# Side-chain preferences at a nanobody interface with a tetratricopeptide repeat protein

The target is a tetratricopeptide TPR_1 repeat-containing protein from Nostocales, possibly a single domain of it, with the sequence: MGDDQAAIADYNQALKINPNSDLAYKNRGVARSALGDKQGAIADYNQALKINPNDAEAYGNRGNARFALGDKQGAIADWKKAADLFREQGKTRLYQKALDLIRDLETSSLK

The starting binder is a nanobody (VHH) with the sequence: QVQLQESGGGLVQAGGSLRLSCAASGRTSSIPYMGWFRKAPGKEREFVAAISLRGGSTYYADSVKGRFAFSRDNAKNTVYLQMNSLKPEDTAVYYCVAEKVVLLSGDDFSEYYYWGQGTQVTVSS

Predicted structure:
Amino acid sequence: MGDDQAAIADYNQALKINPNSDLAYKNRGVARSALGDKQGAIADYNQALKINPNDAEAYGNRGNARFALGDKQGAIADWKKAADLFREQGKTRLYQKALDLIRDLETSSLK
Amino acid sequence: QVQLQESGGGLVQAGGSLRLSCAASGRTSSIPYMGWFRKAPGKEREFVAAISLRGGSTYYADSVKGRFAFSRDNAKNTVYLQMNSLKPEDTAVYYCVAEKVVLLSGDDFSEYYYWGQGTQVTVSS
């Protein structure tokens, strides 16, 4: 099993103990996305955002998963929200990366 | 499926320069970002710099901004990190990385990167 599988097992256990952990949902979403389970990742990001609607990383990574599934408008909306939050939080690297993802999607013929 | 080969590390006096190289091979066409992390003794691994392979945008940690410059040679599948005005606190093993998936997350997601073997940079006073 890869590190992503072990990470999912750890987060499953954390959520068994505390089902209101937005951090555990967000991190399980990243692990699921890396394994190719984009729909499962989105479900986890949705749950993280229900608990903490100001989680810039959850918005940004949900945008990534939505883009991978062909939902371009959903991806752009999520990346824009992530960018606003990253800027407010002083996360300059992540802010710029979110803007670049939007720009790359809007200028690519493959998007 | 991606192999990364670093070069260019070494010993340098404070104020000097080094140029790190990272050549990528394998399934490189889908890599969205490449970058560098570093690990100094007694410190946690930290982000240094990254470049978007599609848009060419570069990103730097605050501690290296203005001193380090990222570039690439598309014909050679190689990225470069020019490190100028080096300080003793820049001493570390430098790792080339490539994202497996696009991440909008902090620095502690190492399993979501391909990693090079590391190259030592030592900056003497």

Residues are numbered sequentially along each chain, without an antibody numbering scheme. Every structure and binding outcome described here is a computational prediction, and none has been measured.

The site lies on the target's helices. In the starting model, the binder's CDR3 loop reaches from target Val30 and Ala34, across Glu57, Asn61 and Asn64, to the helical stretch bearing Arg93, Lys97 and Asp100. CDR1, CDR2 and framework Phe47 of the binder also meet that stretch. Each round applies one or two swaps to the working design, the best binder found up to that point, and is judged against it.

## The aromatic contacts and CDR3

Round 1 makes Phe109Leu in CDR3, and predicted engagement of the target wanes. The phenylalanine ring rests on target Val30, whereas leucine finds no lasting partner. Elsewhere, binder Ser105 loses its hydrogen bond to target Asn61, and binder Asp107 gives up its salt bridge with target Arg93 and lies near the like-charged Glu57. The ring may therefore help to position the rest of the loop. Phe109 stays.

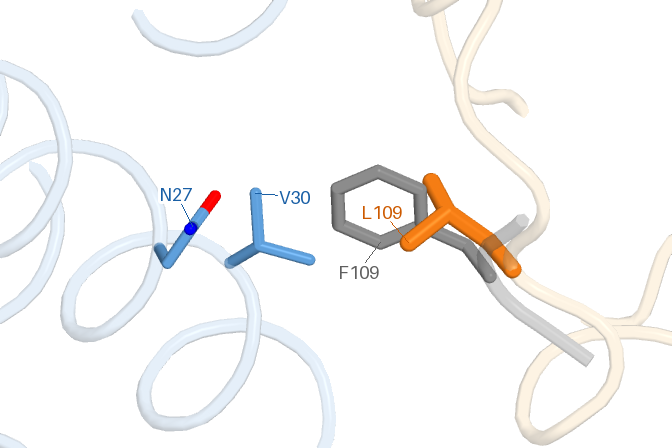
Phe109Leu beside target Asn27 and Val30, with the old side chain in gray, the new one in orange and target residues in blue. The close-ups each come from a single predicted structure, whose polar contacts are dashed; some don't hold up in repeat predictions, and the text doesn't count them.

In round 2, Ser105Asn in CDR3 is predicted to be strongly unfavorable for binding. The serine hydrogen-bonds to target Asn61 and, through its backbone, to Arg93. The variant cannot be placed reliably on the target, so its contacts are unknown. Asparagine can also form hydrogen bonds, but its larger amide may not fit where a hydroxyl does. The serine is kept.

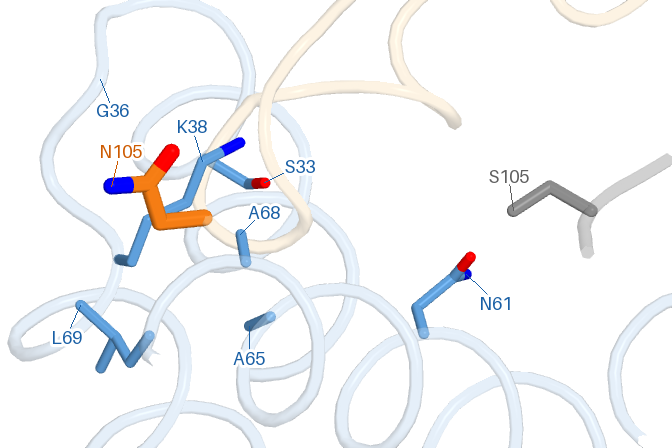
Ser105Asn laid onto the earlier design's pose, with target residues including Ser33, Lys38 and Asn61.

Round 3 brings Tyr59Lys to CDR2, and the computed outcome is a greatly destabilized complex. Tyrosine lies against target Gln96, Lys97 and Asp100 and hydrogen-bonds to the aspartate. With lysine, no dependable arrangement emerges. Although lysine could in principle pair with target Asp100, it removes a broad packing surface and puts positive charge near target Lys97, either of which could be costly. The swap is discarded.

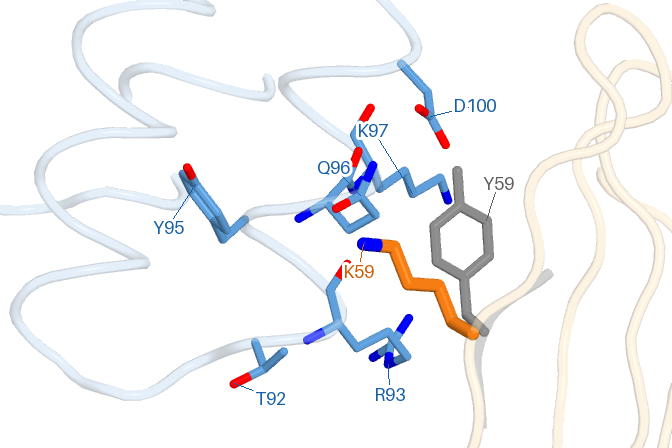
Tyr59Lys overlaid on the earlier design's pose, near target Arg93, Gln96, Lys97 and Asp100.

The CDR1 swap of round 4, Tyr33Gln, underperforms the working design by a wide margin in predicted binding. The tyrosine lies against target Lys97, while the glutamine variant has no well-defined position on the target. A flat ring is a good partner for the long hydrocarbon portion of lysine, and a flexible amide probably cannot replace it. Tyr33 remains.

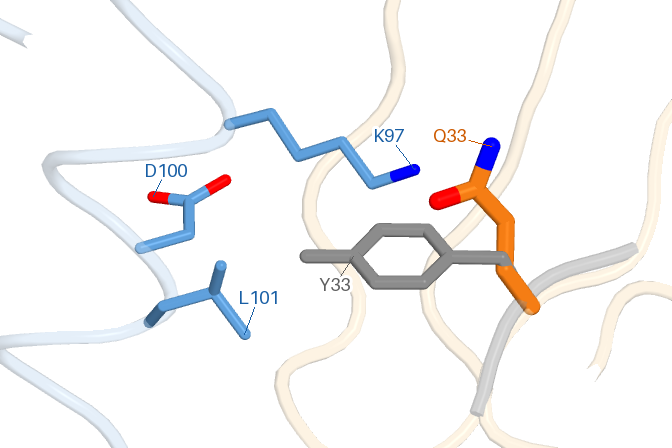
Tyr33Gln superimposed on the earlier design's pose, with target Lys97, Asp100 and Leu101.

## The center of CDR3 and the neighboring loops

Round 5 combines Val102Leu and Phe109Leu in CDR3, and modelled engagement persists essentially unchanged. Like valine, binder Leu102 touches target Asn64 and Leu101 and makes a backbone hydrogen bond to Asn64. Binder Leu109 again lacks a steady partner, while binder Val101 gains contact with target Ala34. Since Phe109Leu alone is harmful, Val102Leu appears to compensate for it. The pair offers no net gain and is not adopted.

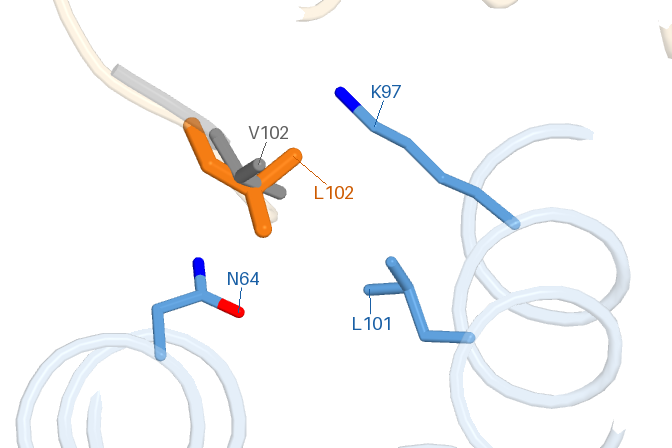
Val102Leu with target Asn64, Lys97 and Leu101.

In round 6, Ser57Arg in CDR2 together with Tyr112Trp in CDR3 is computed to be highly unfavorable. Binder Ser57 touches and hydrogen-bonds to target Asp100, and binder Tyr112 covers target Val30, Ala31 and Ala34. The variant yields no trustworthy complex. Both replacements are bulkier and might crowd their sites, but the loss cannot be assigned to either one. Neither is retained.

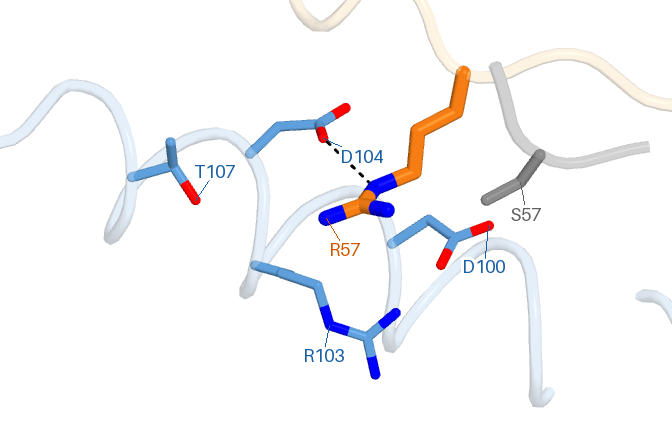
Ser57Arg with target Asp100, Arg103, Asp104 and Thr107.

Round 7 introduces Gly106Arg in CDR3, which destabilizes the modelled complex. The backbone hydrogen bond to target Glu57 survives, but the arginine forms no salt bridge with that glutamate and instead comes close to target Lys26. Repulsion between the positive charges may contribute, as may the loss of glycine's backbone freedom. Glycine stays in place.

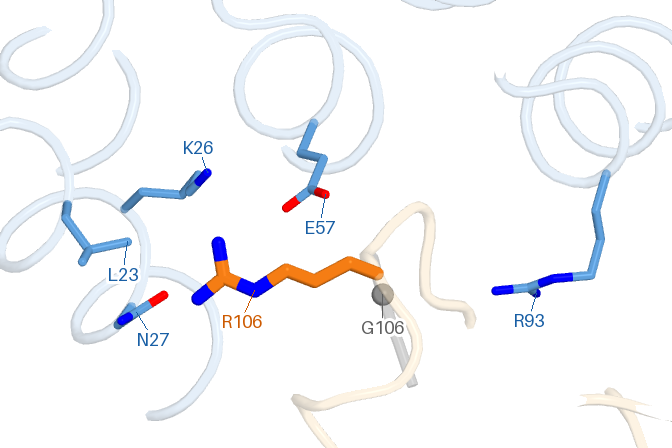
Gly106Arg among target Leu23, Lys26, Asn27, Glu57 and Arg93.

Leu104Trp, the CDR3 swap of round 8, roughly matches the working design in predicted binding. Leucine sits in a largely nonpolar pocket formed by target Gly60, Phe86, Lys97, Ala98 and Leu101. Tryptophan keeps these partners, also packs against target Asn61 and Trp79, and hydrogen-bonds to Asn64 and the backbone of Gly60. However, binder Val102 stops packing against target Asn64, and binder Ser105 and Gly106 lose their hydrogen bonds to target Asn61 and Glu57, respectively. The pocket seems to accept the larger ring at the expense of neighboring contacts, and Leu104 is kept.

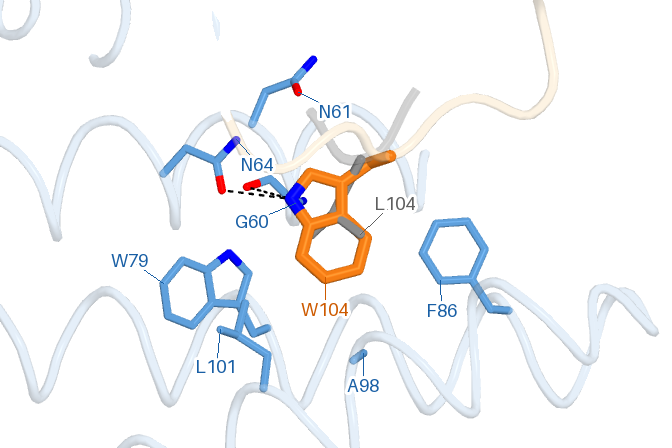
Leu104Trp with target residues including Gly60, Asn61, Asn64, Trp79 and Phe86.

Round 9 pairs Ser57Phe in CDR2 with Leu104Arg in CDR3, and predicted engagement wanes sharply. The swaps remove the hydroxyl that bonds to target Asp100 and the leucine that fills the pocket, and no credible binding geometry results. Burying a charge beside target Phe86 and Leu101 would plausibly be expensive, although the new phenylalanine may also be responsible. Both swaps are dropped.

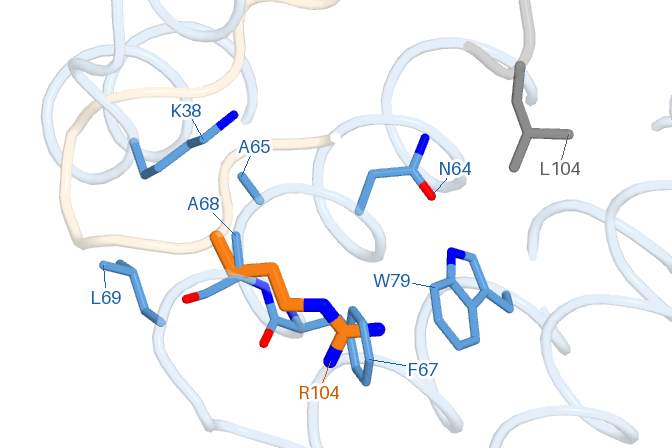
Leu104Arg laid onto the earlier design's pose, with target residues including Lys38, Asn64, Phe67 and Trp79.

In round 10, Leu103Trp in CDR3 is very unfavorable in the prediction. The leucine's only contact is a backbone hydrogen bond to target Lys97, which tryptophan could in principle preserve, yet the variant's placement is uncertain. The contacts do not explain this loss, though a bulky ring might disturb the loop's shape. Leu103 is retained.

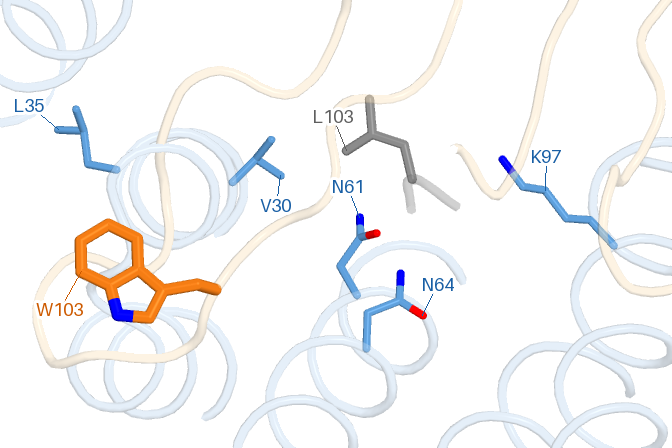
Leu103Trp overlaid on the earlier design's pose, with target Val30, Leu35, Asn61, Asn64 and Lys97.

Round 11 joins Tyr33Glu in CDR1 to Ser105Arg in CDR3, with the predicted outcome of a severely destabilized complex. Charged side chains replace both the ring against target Lys97 and the hydroxyl bonded to target Asn61, and the new contacts cannot be established. Each position has already proved sensitive alone, so either swap might account for the result. The working design is still the starting sequence.

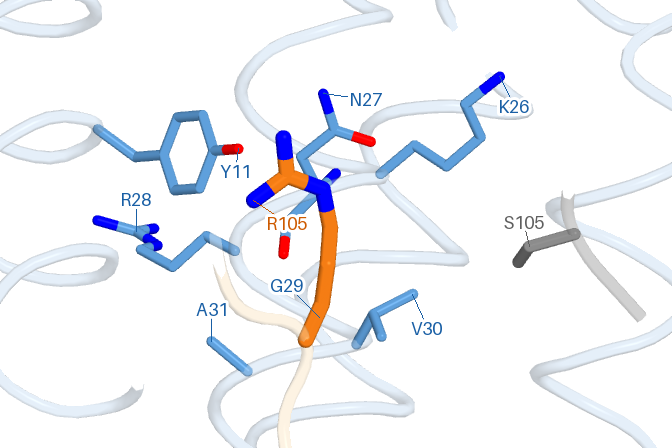
Ser105Arg superimposed on the earlier design's pose, with target residues including Lys26, Asn27, Arg28 and Val30.

## CDR1 and CDR2 around target Asp100

In round 12, the CDR2 swap Tyr59Leu outperforms the working design in predicted binding. Leucine preserves the packing against target Gln96 and Lys97 but gives up tyrosine's contacts with Asp100, including the hydrogen bond. Binder Val101 also comes to rest on target Ala34. Taken with the lysine result, this suggests that position 59 needs an uncharged packing surface more than a polar link to the aspartate. Tyr59Leu is carried forward.

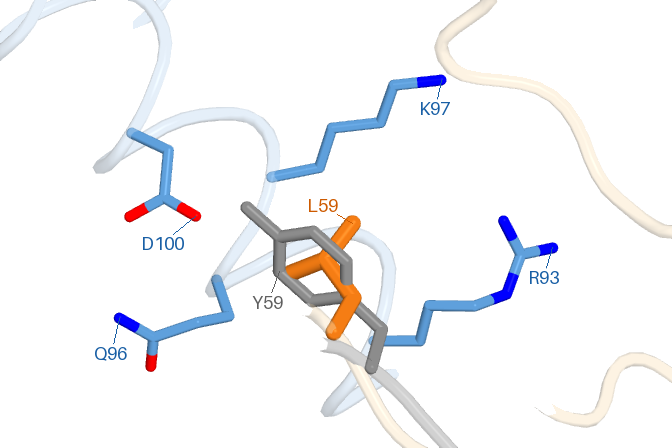
Tyr59Leu with target Arg93, Gln96, Lys97 and Asp100.

Round 13 adds Gly55Ser and Ser57Gly in CDR2, and computed engagement intensifies. Before the swaps, binder Ser57 lies against target Asp100 and, in this design, hydrogen-bonds to target Arg103, while binder Gly55 only grazes target Asp104. Afterwards, Ser55 hydrogen-bonds to target Asp100 and packs against Asp104, and Gly57 hardly reaches Asp100. Binder Tyr33 also gains a hydrogen bond to target Asp100, and binder Arg54 a salt bridge with target Asp104. Relocating the serine may seat the loop better on this acidic patch, but the swaps cannot be credited separately. Both enter the working design.

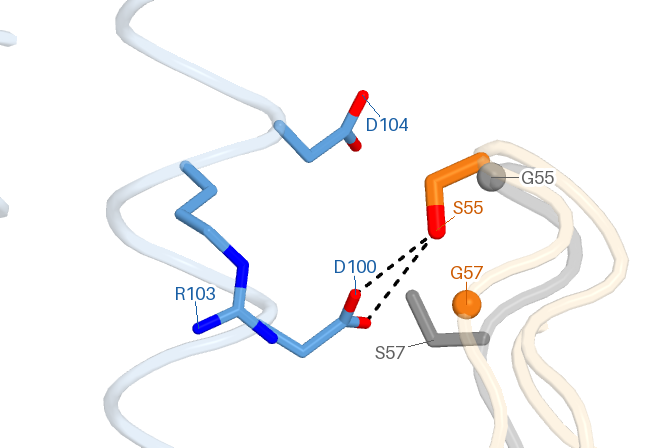
Gly55Ser and Ser57Gly with target Asp100, Arg103 and Asp104.

In round 14, Tyr33Asp in CDR1 is predicted to be strongly unfavorable. The tyrosine now both packs against target Lys97 and hydrogen-bonds to Asp100, whereas the aspartate variant has no convincing bound position. Repulsion from target Asp100 is possible, but neutral glutamine also fares badly, so loss of the ring is the likelier common cause. Tyr33 is kept.

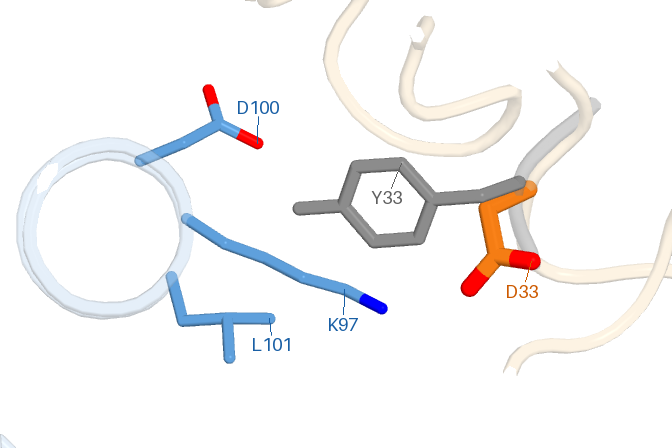
Tyr33Asp laid onto the earlier design's pose, with target Lys97, Asp100 and Leu101.

## CDR3 along target Glu57, Asn61 and Asn64

Round 15 makes Ser105Asp, which greatly destabilizes the computed complex. Serine still bonds to target Asn61 and Arg93, while the variant is too uncertainly placed for contacts to be read. Aspartate and asparagine have similar shapes and both cause large losses, which points to size or hydrogen-bond geometry more than to charge. The swap is set aside.

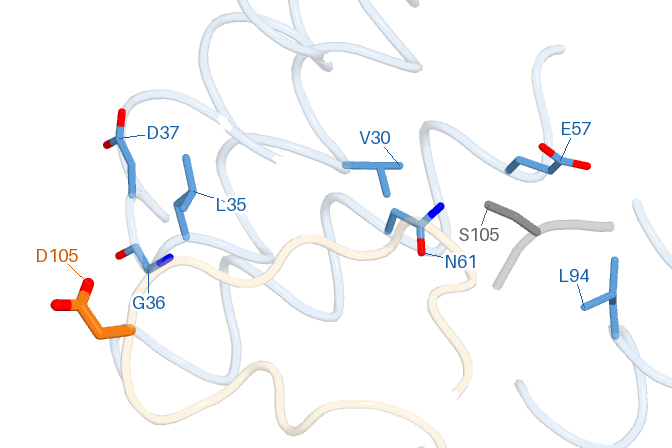
Ser105Asp overlaid on the earlier design's pose, with target residues including Asp37, Glu57, Asn61 and Leu94.

Gly106Thr, in round 16, underperforms the working design in modelled binding. Threonine keeps the backbone hydrogen bond to target Glu57, adds a side-chain bond to it, and packs against target Glu57, Lys91 and Leu94. Its neighbors lose ground, however: binder Leu104 leaves target Ala98, binder Ser105 loses its bond to target Asn61, and binder Asp107 its salt bridge with target Arg93. With arginine also unfavorable, the loop seems to depend on glycine's small size or flexibility. Gly106 remains.

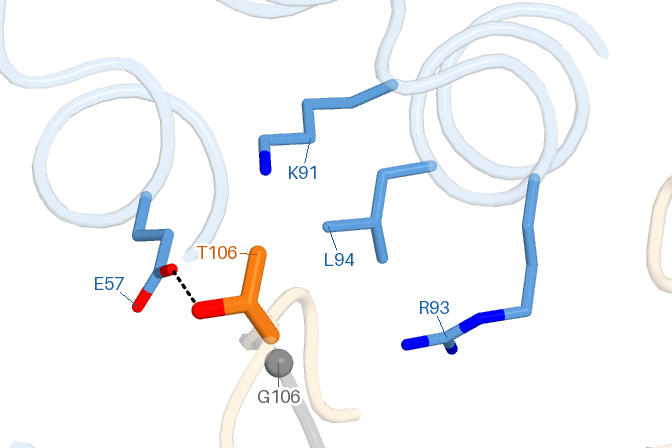
Gly106Thr with target Glu57, Lys91, Arg93 and Leu94.

Round 17 tests Val102Leu alone, and predicted engagement of the target intensifies. Both residues pack against target Asn64 and Leu101 and make a backbone hydrogen bond to Asn64, so the contacts do not explain the gain. The longer leucine may fill the same space more fully, which would agree with its apparent compensation in round 5. The swap is adopted.

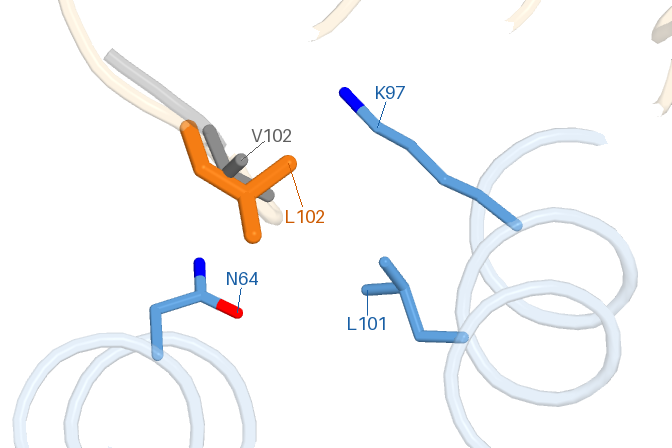
Val102Leu beside target Asn64, Lys97 and Leu101.

## The interface as a whole

The best design overall carries Gly55Ser, Ser57Gly, Tyr59Leu and Val102Leu. Its interface is modelled with confidence, and its predicted binding is far better than that of the starting nanobody.

Its sequence is: QVQLQESGGGLVQAGGSLRLSCAASGRTSSIPYMGWFRKAPGKEREFVAAISLRSGGTLYADSVKGRFAFSRDNAKNTVYLQMNSLKPEDTAVYYCVAEKVLLLSGDDFSEYYYWGQGTQVTVSS

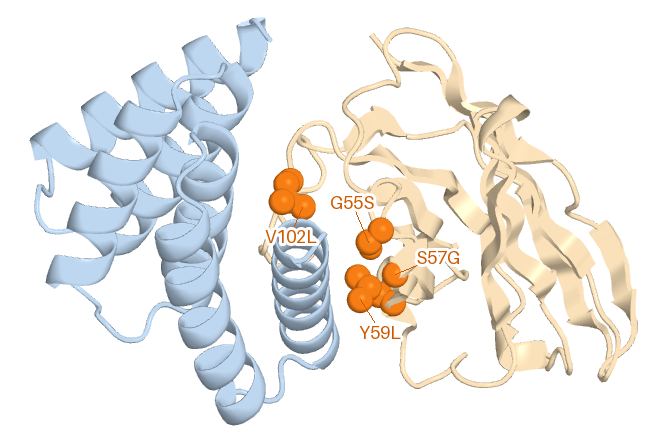
The whole final complex, with the target in pale blue, the binder in pale orange and the side chains that differ from the start as orange spheres.

The predictions favor a CDR3 that combines nonpolar packing with backbone hydrogen bonds. Leucine suits binder position 102 and also position 104, where it fills the pocket by target Phe86 and tryptophan brings no net benefit. Binder Leu103, Ser105 and Gly106 are best preserved, since every larger replacement tried is unfavorable, even one that adds contacts of its own. An aromatic ring is preferred to leucine at binder position 109, which joins Tyr112 in covering target Val30. Binder Glu99 and Asp107 supply salt bridges to target Lys97 and Arg93, although neither is varied here.

Around target Lys97, Asp100 and Asp104, the predictions favor tyrosine at binder position 33, nonpolar leucine at 59, and serine at 55 paired with glycine at 57, alongside the salt bridge from Arg54. They argue against smaller polar or acidic residues at 33, lysine at 59, and added bulk that gains local contacts by sacrificing those of the surrounding loop.